# A minibinder against an HTH cro/C1-type protein

The target is an HTH (helix-turn-helix) cro/C1-type domain-containing protein from Eubacteriales, or possibly one domain of it.

Target sequence: MIVSEKIFILLQKKGMSQKEFSQRTGISQSTISDWKRKKTNPSVNKILTICEVLQISPYELLSENDLETRGSSADYMMPLNKEESILLENYRRLDHQKRERIMGYMSALEEE

Starting binder, 64 residues: GVEEESKLIKKLIKIVIKEAKSKGDPNASELFYELAEEFEEFVKENGLSEKEFKEFVKEFRKIL

Modelled complex:
Amino acid sequence: MIVSEKIFILLQKKGMSQKEFSQRTGISQSTISDWKRKKTNPSVNKILTICEVLQISPYELLSENDLETRGSSADYMMPLNKEESILLENYRRLDHQKRERIMGYMSALEEE
Amino acid sequence: GVEEESKLIKKLIKIVIKEAKSKGDPNASELFYELAEEFEEFVKENGLSEKEFKEFVKEFRKIL
Repeated sequence: MIVSEKIFILLQKKGMSQKEFSQRTGISQSTISDWKRKKTNPSVNKILTICEVLQISPYELLSENDLETRGSSADYMMPLNKEESILLENYRRLDHQKRERIMGYMSALEEE
Repeated sequence: GVEEESKLIKKLIKIVIKEAKSKGDPNASELFYELAEEFEEFVKENGLSEKEFKEFVKEFRKIL
């Protein structure tokens, strides 16, 4: 089973549309459709982003083993660097009100 | 940018090979060379330094 076939299986299992996958990864819908039509794989620079969106480890996606494990509840998270770990730890110590303020500020920065 | 994508590819390869070795995957070396070949192609297509690619491969041979 090639990498793109695993991706389409995961989309079906998660009930995620190709449009939503495109929006979350930044990969165009035409590119995604080309994987299916041409039986090709994503570019290597996109694999980590795809894994983050689909919550699958890069090894599971890229290995020769098929996706035999269905319904796994253990979501994959990429290893955090030191800065990201500190940020997440500090966020977890905030109360609900302060967490909402931080998320609002981050959303405003993303819209700039 | 291209430099950020290069860092993501290197991170990808490190994660994959670490897990492959941890699981005793007999194809870990083959998987590394396939990914390294794709990284080399990315480096060439985007005009990045081949020295950076060669240094990356040397670093990873030590952990295979």

The target's site is mostly helical. V44, I47, L48, P58, Y59, L62 and P79 offer nonpolar surface, accompanied by polar N45 and S57 and charged K46 and E64. The binder meets it with two helices and their connecting loop.

All structures here are computer models, and all outcomes are predictions drawn from them rather than measurements. Each step is compared with the reference, the best design so far, and only an improvement is carried forward.

## Step 1: I15→L

Binder I15, in helix 1, rests against target P58 and P79. With leucine, predicted binding is improved, and the variant becomes the reference. L15 touches only P79 in this model, and binder L31 loses contact with target L62, so the contacts do not explain the gain.

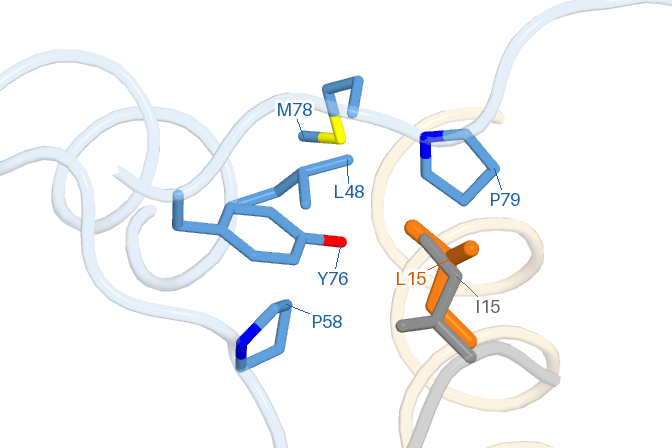
I15→L near target P58 and P79, with the old side chain gray, the new one orange and target residues blue. Only one of the repeated predictions is pictured each time, with dashes for its possible hydrogen bonds; the description keeps to bonds found in a majority of the models.

## Step 2: N27→T

Binder N27, in the loop, only grazes target E64. Threonine greatly reduces predicted binding, leaving no reliable model of the complex. So faint a contact hardly explains this; asparagine may instead support the loop's shape.

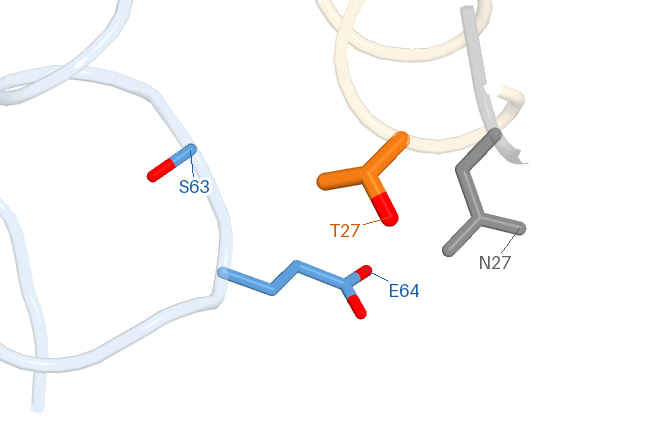
N27→T overlaid on the reference pose, near target S63 and E64.

## Step 3: E19→Q

In the reference, binder E19 of helix 1 hydrogen-bonds to target S57 and lies against Y59. The glutamine variant is far inferior by the score, and its placement is uncertain. Since glutamine is similar in size, the carboxylate probably matters, perhaps as a stronger hydrogen-bond acceptor.

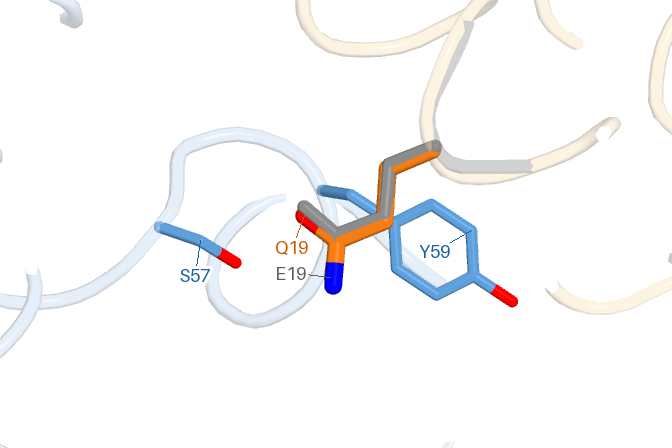
E19→Q overlaid on the reference pose, beside target S57 and Y59.

## Step 4: E19→Y

Tyrosine replaces the same glutamate, the partner of target S57 and Y59. Predicted binding is sharply reduced, and no dependable pose emerges. The bulky ring probably cannot reproduce the carboxylate's bond to serine.

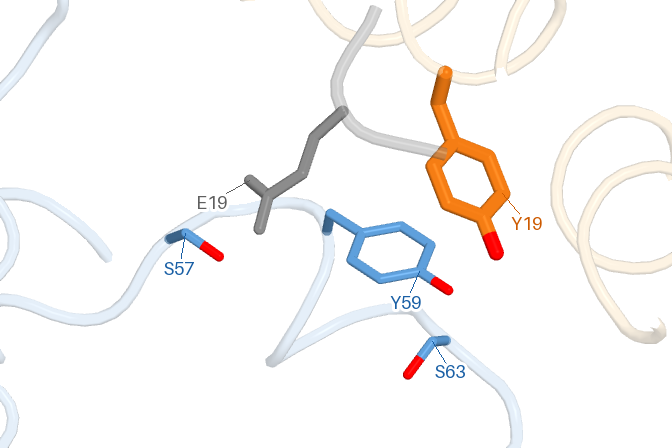
E19→Y on the reference pose, with target S57, Y59 and S63.

## Step 5: L12→D and L35→A

Binder L12, in helix 1, nestles among target I47, L48, P58 and L62, while L35 in helix 2 also touches L62. Together, the substitutions greatly reduce predicted binding and leave the complex ill-defined. Burying aspartate in a nonpolar patch is probably costly, but its effect cannot be separated from alanine's.

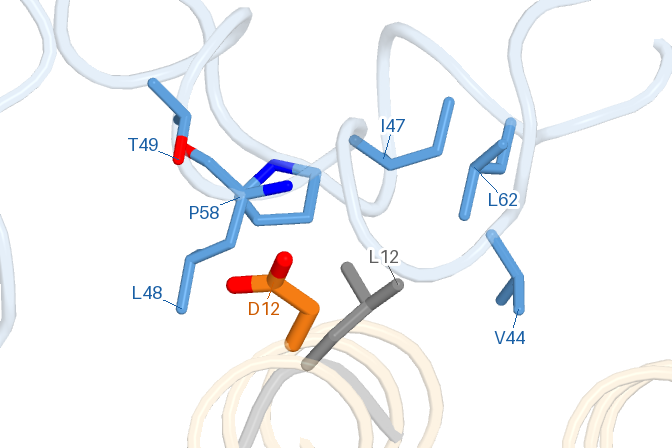
L12→D on the reference pose, among target I47, L48, P58 and L62.

## Step 6: D25→T and L35→N

The binder's loop residue D25 touches and hydrogen-bonds to target Y59, and its L35 meets target L62. This pair is far inferior by the score, with no trustworthy pose. Losing the hydrogen bond, setting an amide against leucine, or both could be responsible.

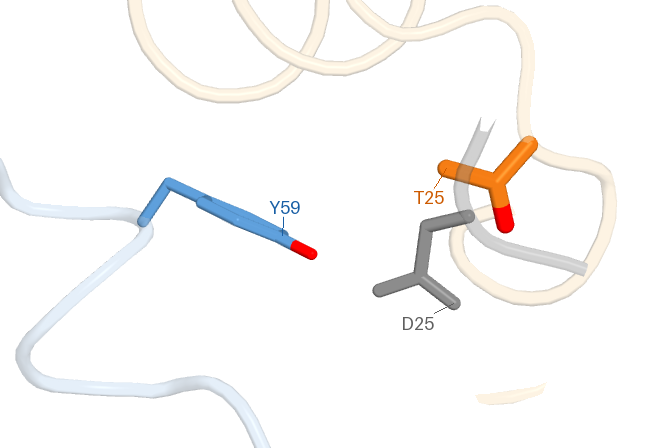
D25→T on the reference pose, beside target Y59.

## Step 7: K23→V

Binder K23, late in helix 1, lies against target Y59. With valine, predicted binding is much reduced and the binder's position is unresolved. A short, branched side chain may lack lysine's reach and suit the helix less well.

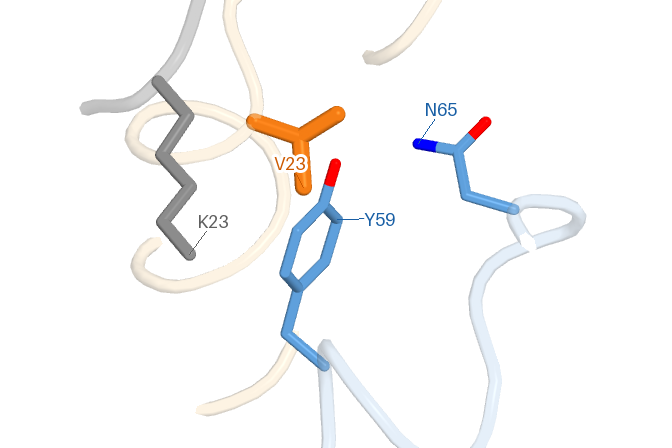
K23→V on the reference pose, near target Y59 and N65.

## Step 8: E38→R

This substitution reverses the charge of binder E38, which touches target V44 from helix 2. The variant is far inferior by the score and cannot be placed reliably. Contact with valine implies no charge preference, so arginine's bulk or altered electrostatics within the binder may be the cause.

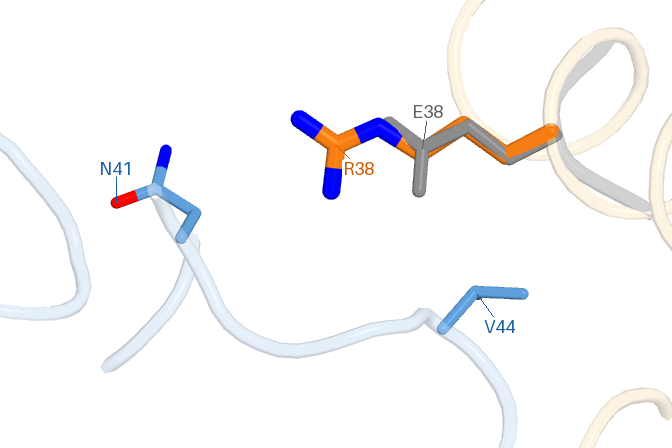
E38→R on the reference pose, near target N41 and V44.

## Step 9: K23→R

Arginine preserves the positive charge of binder K23, the lysine against target Y59. Predicted binding is greatly reduced. R23 still touches Y59, but the binder shifts on the target. Taken with valine, this suggests that lysine's slender shape matters and charge alone is insufficient.

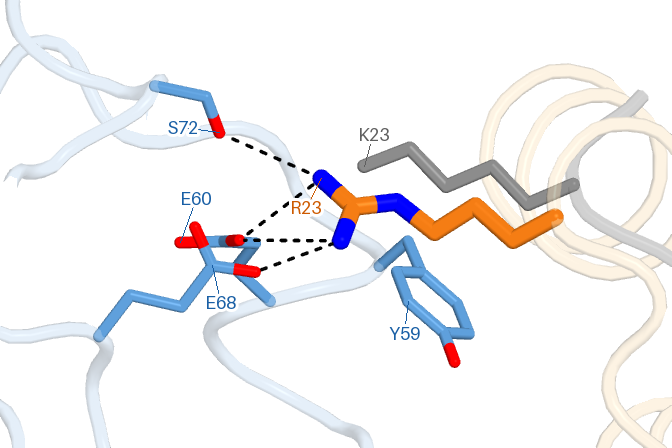
K23→R with target Y59, E60, E68 and S72.

## Step 10: F42→S

Binder F42, in helix 2, leans on target N45. Serine proves far inferior by the score, yielding no credible pose. Removing the ring probably sacrifices packing against N45, and perhaps within the binder.

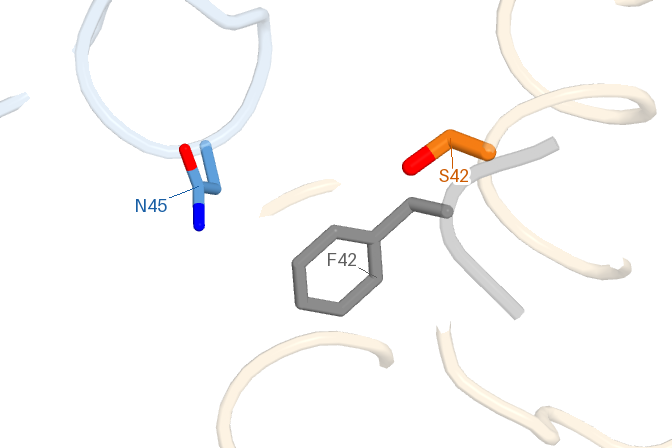
F42→S beside target N45.

## Step 11: E19→R and D25→Y

Binder E19 and D25 both touch target Y59, and they hydrogen-bond to S57 and Y59 respectively. Replacing both reduces predicted binding severely and leaves the arrangement uncertain. Two acidic hydrogen-bond acceptors disappear at once, and either loss could matter.

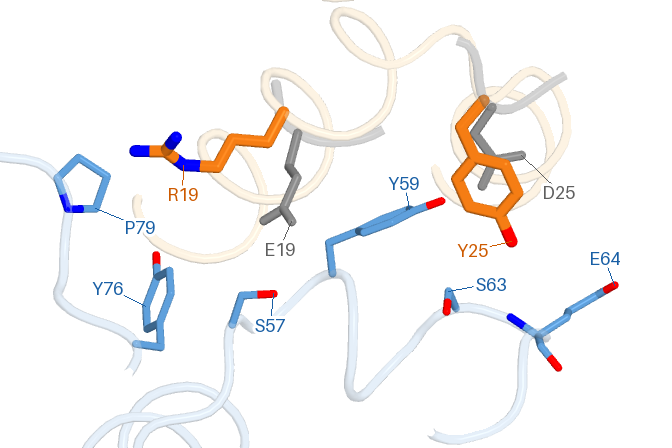
E19→R and D25→Y on the reference pose, with target residues including S57 and Y59.

## Step 12: F42→K

Lysine replaces the binder ring that meets target N45. Predicted binding is greatly reduced, without a dependable pose. As neither a small polar side chain nor a long charged one serves, the position seems to need nonpolar bulk.

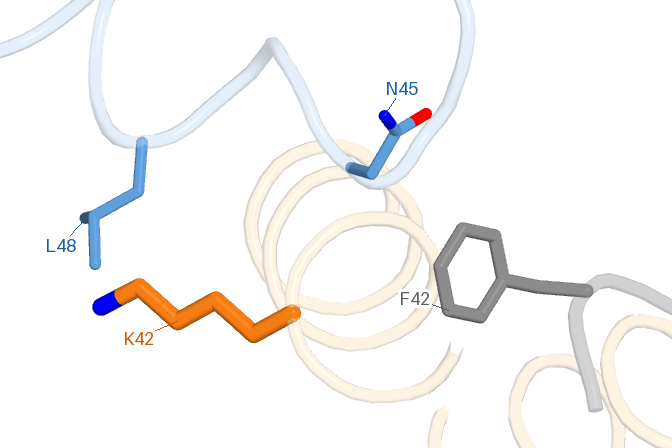
F42→K on the reference pose, near target N45 and L48.

## Step 13: E19→R

Arginine is now the sole substitution, at the binder glutamate contacting target S57 and Y59. The variant is far inferior by the score, with no settled placement. This change is therefore harmful even without D25→Y, consistent with a need for the carboxylate.

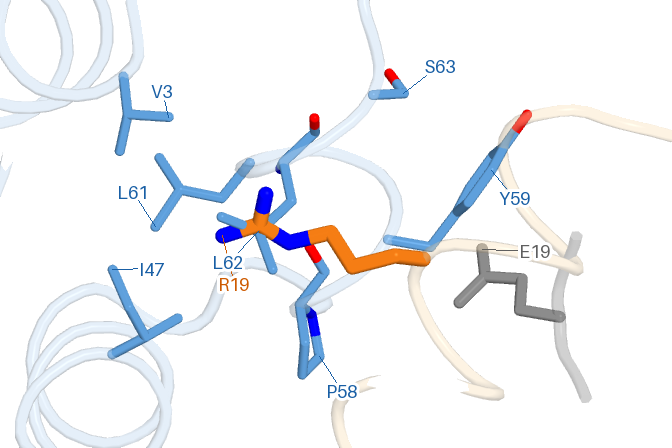
E19→R on the reference pose, with target residues including P58, Y59 and L62.

## Step 14: I9→N

Binder I9, in helix 1, sits against target V44 and N45. Asparagine reduces predicted binding steeply, and its contacts cannot be assigned with confidence. A polar amide is probably a poor partner for valine's methyl groups.

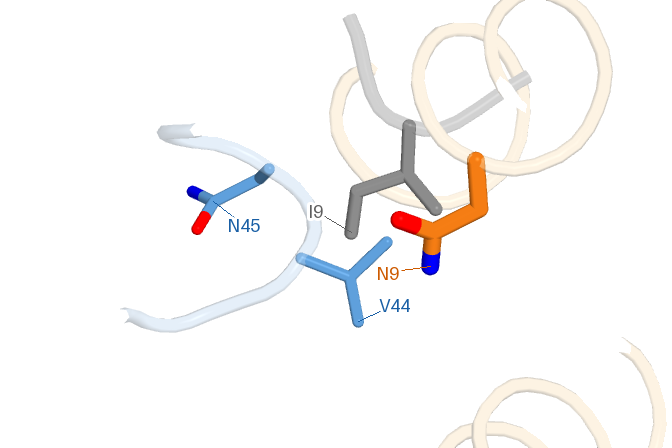
I9→N beside target V44 and N45.

## Step 15: E5→M and E19→P

In helix 1, binder E5 hydrogen-bonds to target N45 and forms a salt bridge with K46, while binder E19 engages target S57 and Y59. The double variant is far inferior by the score and lacks a reliable pose. Methionine cannot form the salt bridge, and proline may distort the helix as well as removing a carboxylate; their shares are unknown.

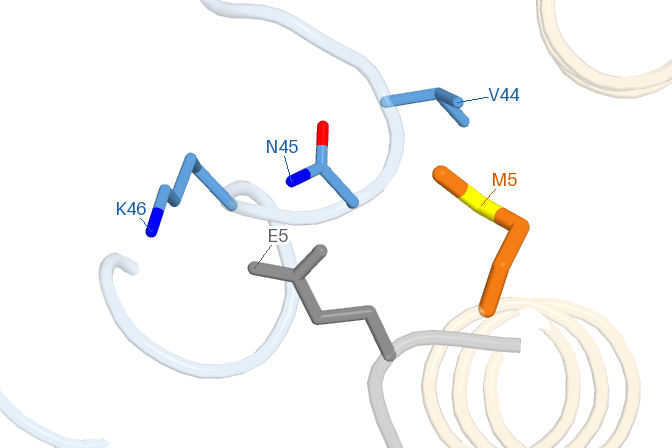
E5→M on the reference pose, near target V44, N45 and K46.

## Step 16: L15→Q

Binder L15, introduced in step 1, touches target P79. With glutamine, predicted binding is greatly reduced. The pose shifts, and Q15 merely brushes target L48 and P58. Binder L31 regains target L62, but binder E5 and K11 lose their packing against N45 and L48 respectively. Since isoleucine and leucine both rest on proline rings here, a nonpolar side chain seems preferred.

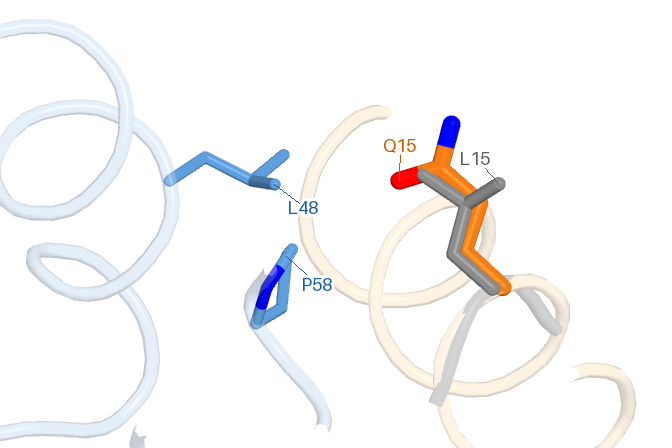
L15→Q near target L48 and P58, with the old binder overlaid on the new pose.

## Step 17: K14→R

Binder K14, in helix 1, has no persistent contact with the target. The arginine variant is superior by the score and becomes the reference, retaining L15. R14 makes no lasting contact either, so the interface offers no explanation, although arginine might stabilize the helix.

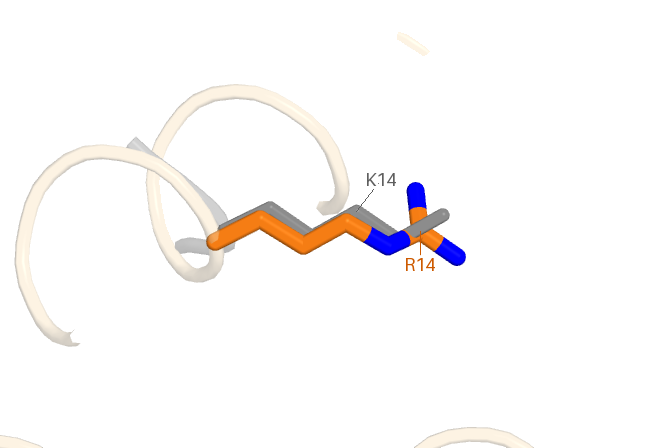
K14→R, with no target residue close enough to be drawn.

## Step 18: V2→P and L8→Q

Binder V2, at the start of helix 1, makes no consistent target contact, and L8 only skims target L48. Predicted binding is improved, and both substitutions are kept. Q8 now rests against L48, while P2 remains unengaged. Closer packing or a favorable helix start from proline could contribute, but neither is tested alone.

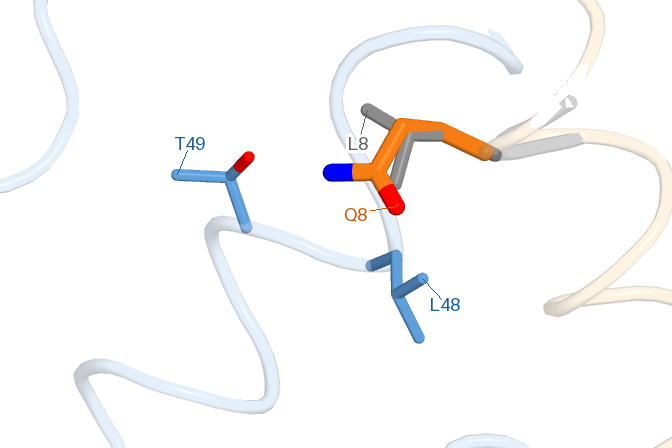
L8→Q beside target L48 and T49.

## The design with V2→P, L8→Q, K14→R and I15→L

The best design overall carries these four substitutions in helix 1. It is far superior to the starting binder by the score, and its interface is predicted with confidence.

Final sequence: GPEEESKQIKKLIRLVIKEAKSKGDPNASELFYELAEEFEEFVKENGLSEKEFKEFVKEFRKIL

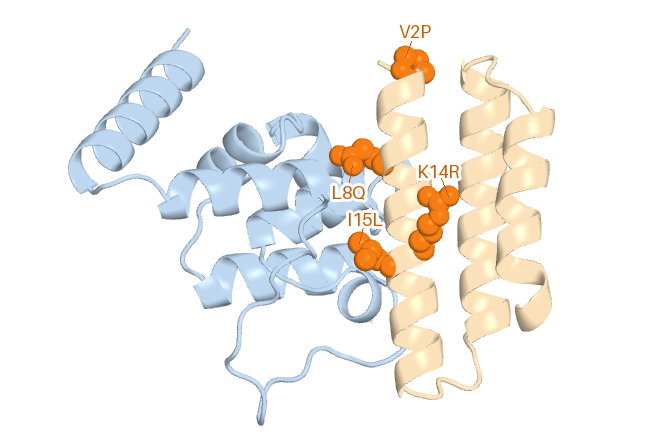
The final complex, with the target pale blue, the binder pale orange and side chains that differ from the start as orange spheres.

## What this target wants from a binder

The predictions favor a nonpolar face on helix 1: binder I9 against target V44, L12 in the patch formed by target I47, L48, P58 and L62, and leucine at position 15 against target P58 and P79. From helix 2, binder L31 and L35 cover target L62, and bulky F42 meets target N45. Evidence for L12 and L35 comes only from paired substitutions, and L31 is untested.

Around target Y59, the models favor specific polar residues on the binder: glutamate at 19 bonding to target S57, lysine at 23 and, less certainly, aspartate at 25. Binder E5 pairs with target N45 and K46, although its contribution is never isolated.

The predictions argue against polar replacements at binder positions 9, 15 and 42, arginine at 38 and threonine at 27. Even conservative changes at 19 and 23 are costly. The computed gains come instead from modest changes at or beyond the edge of the interface, with its central residues preserved.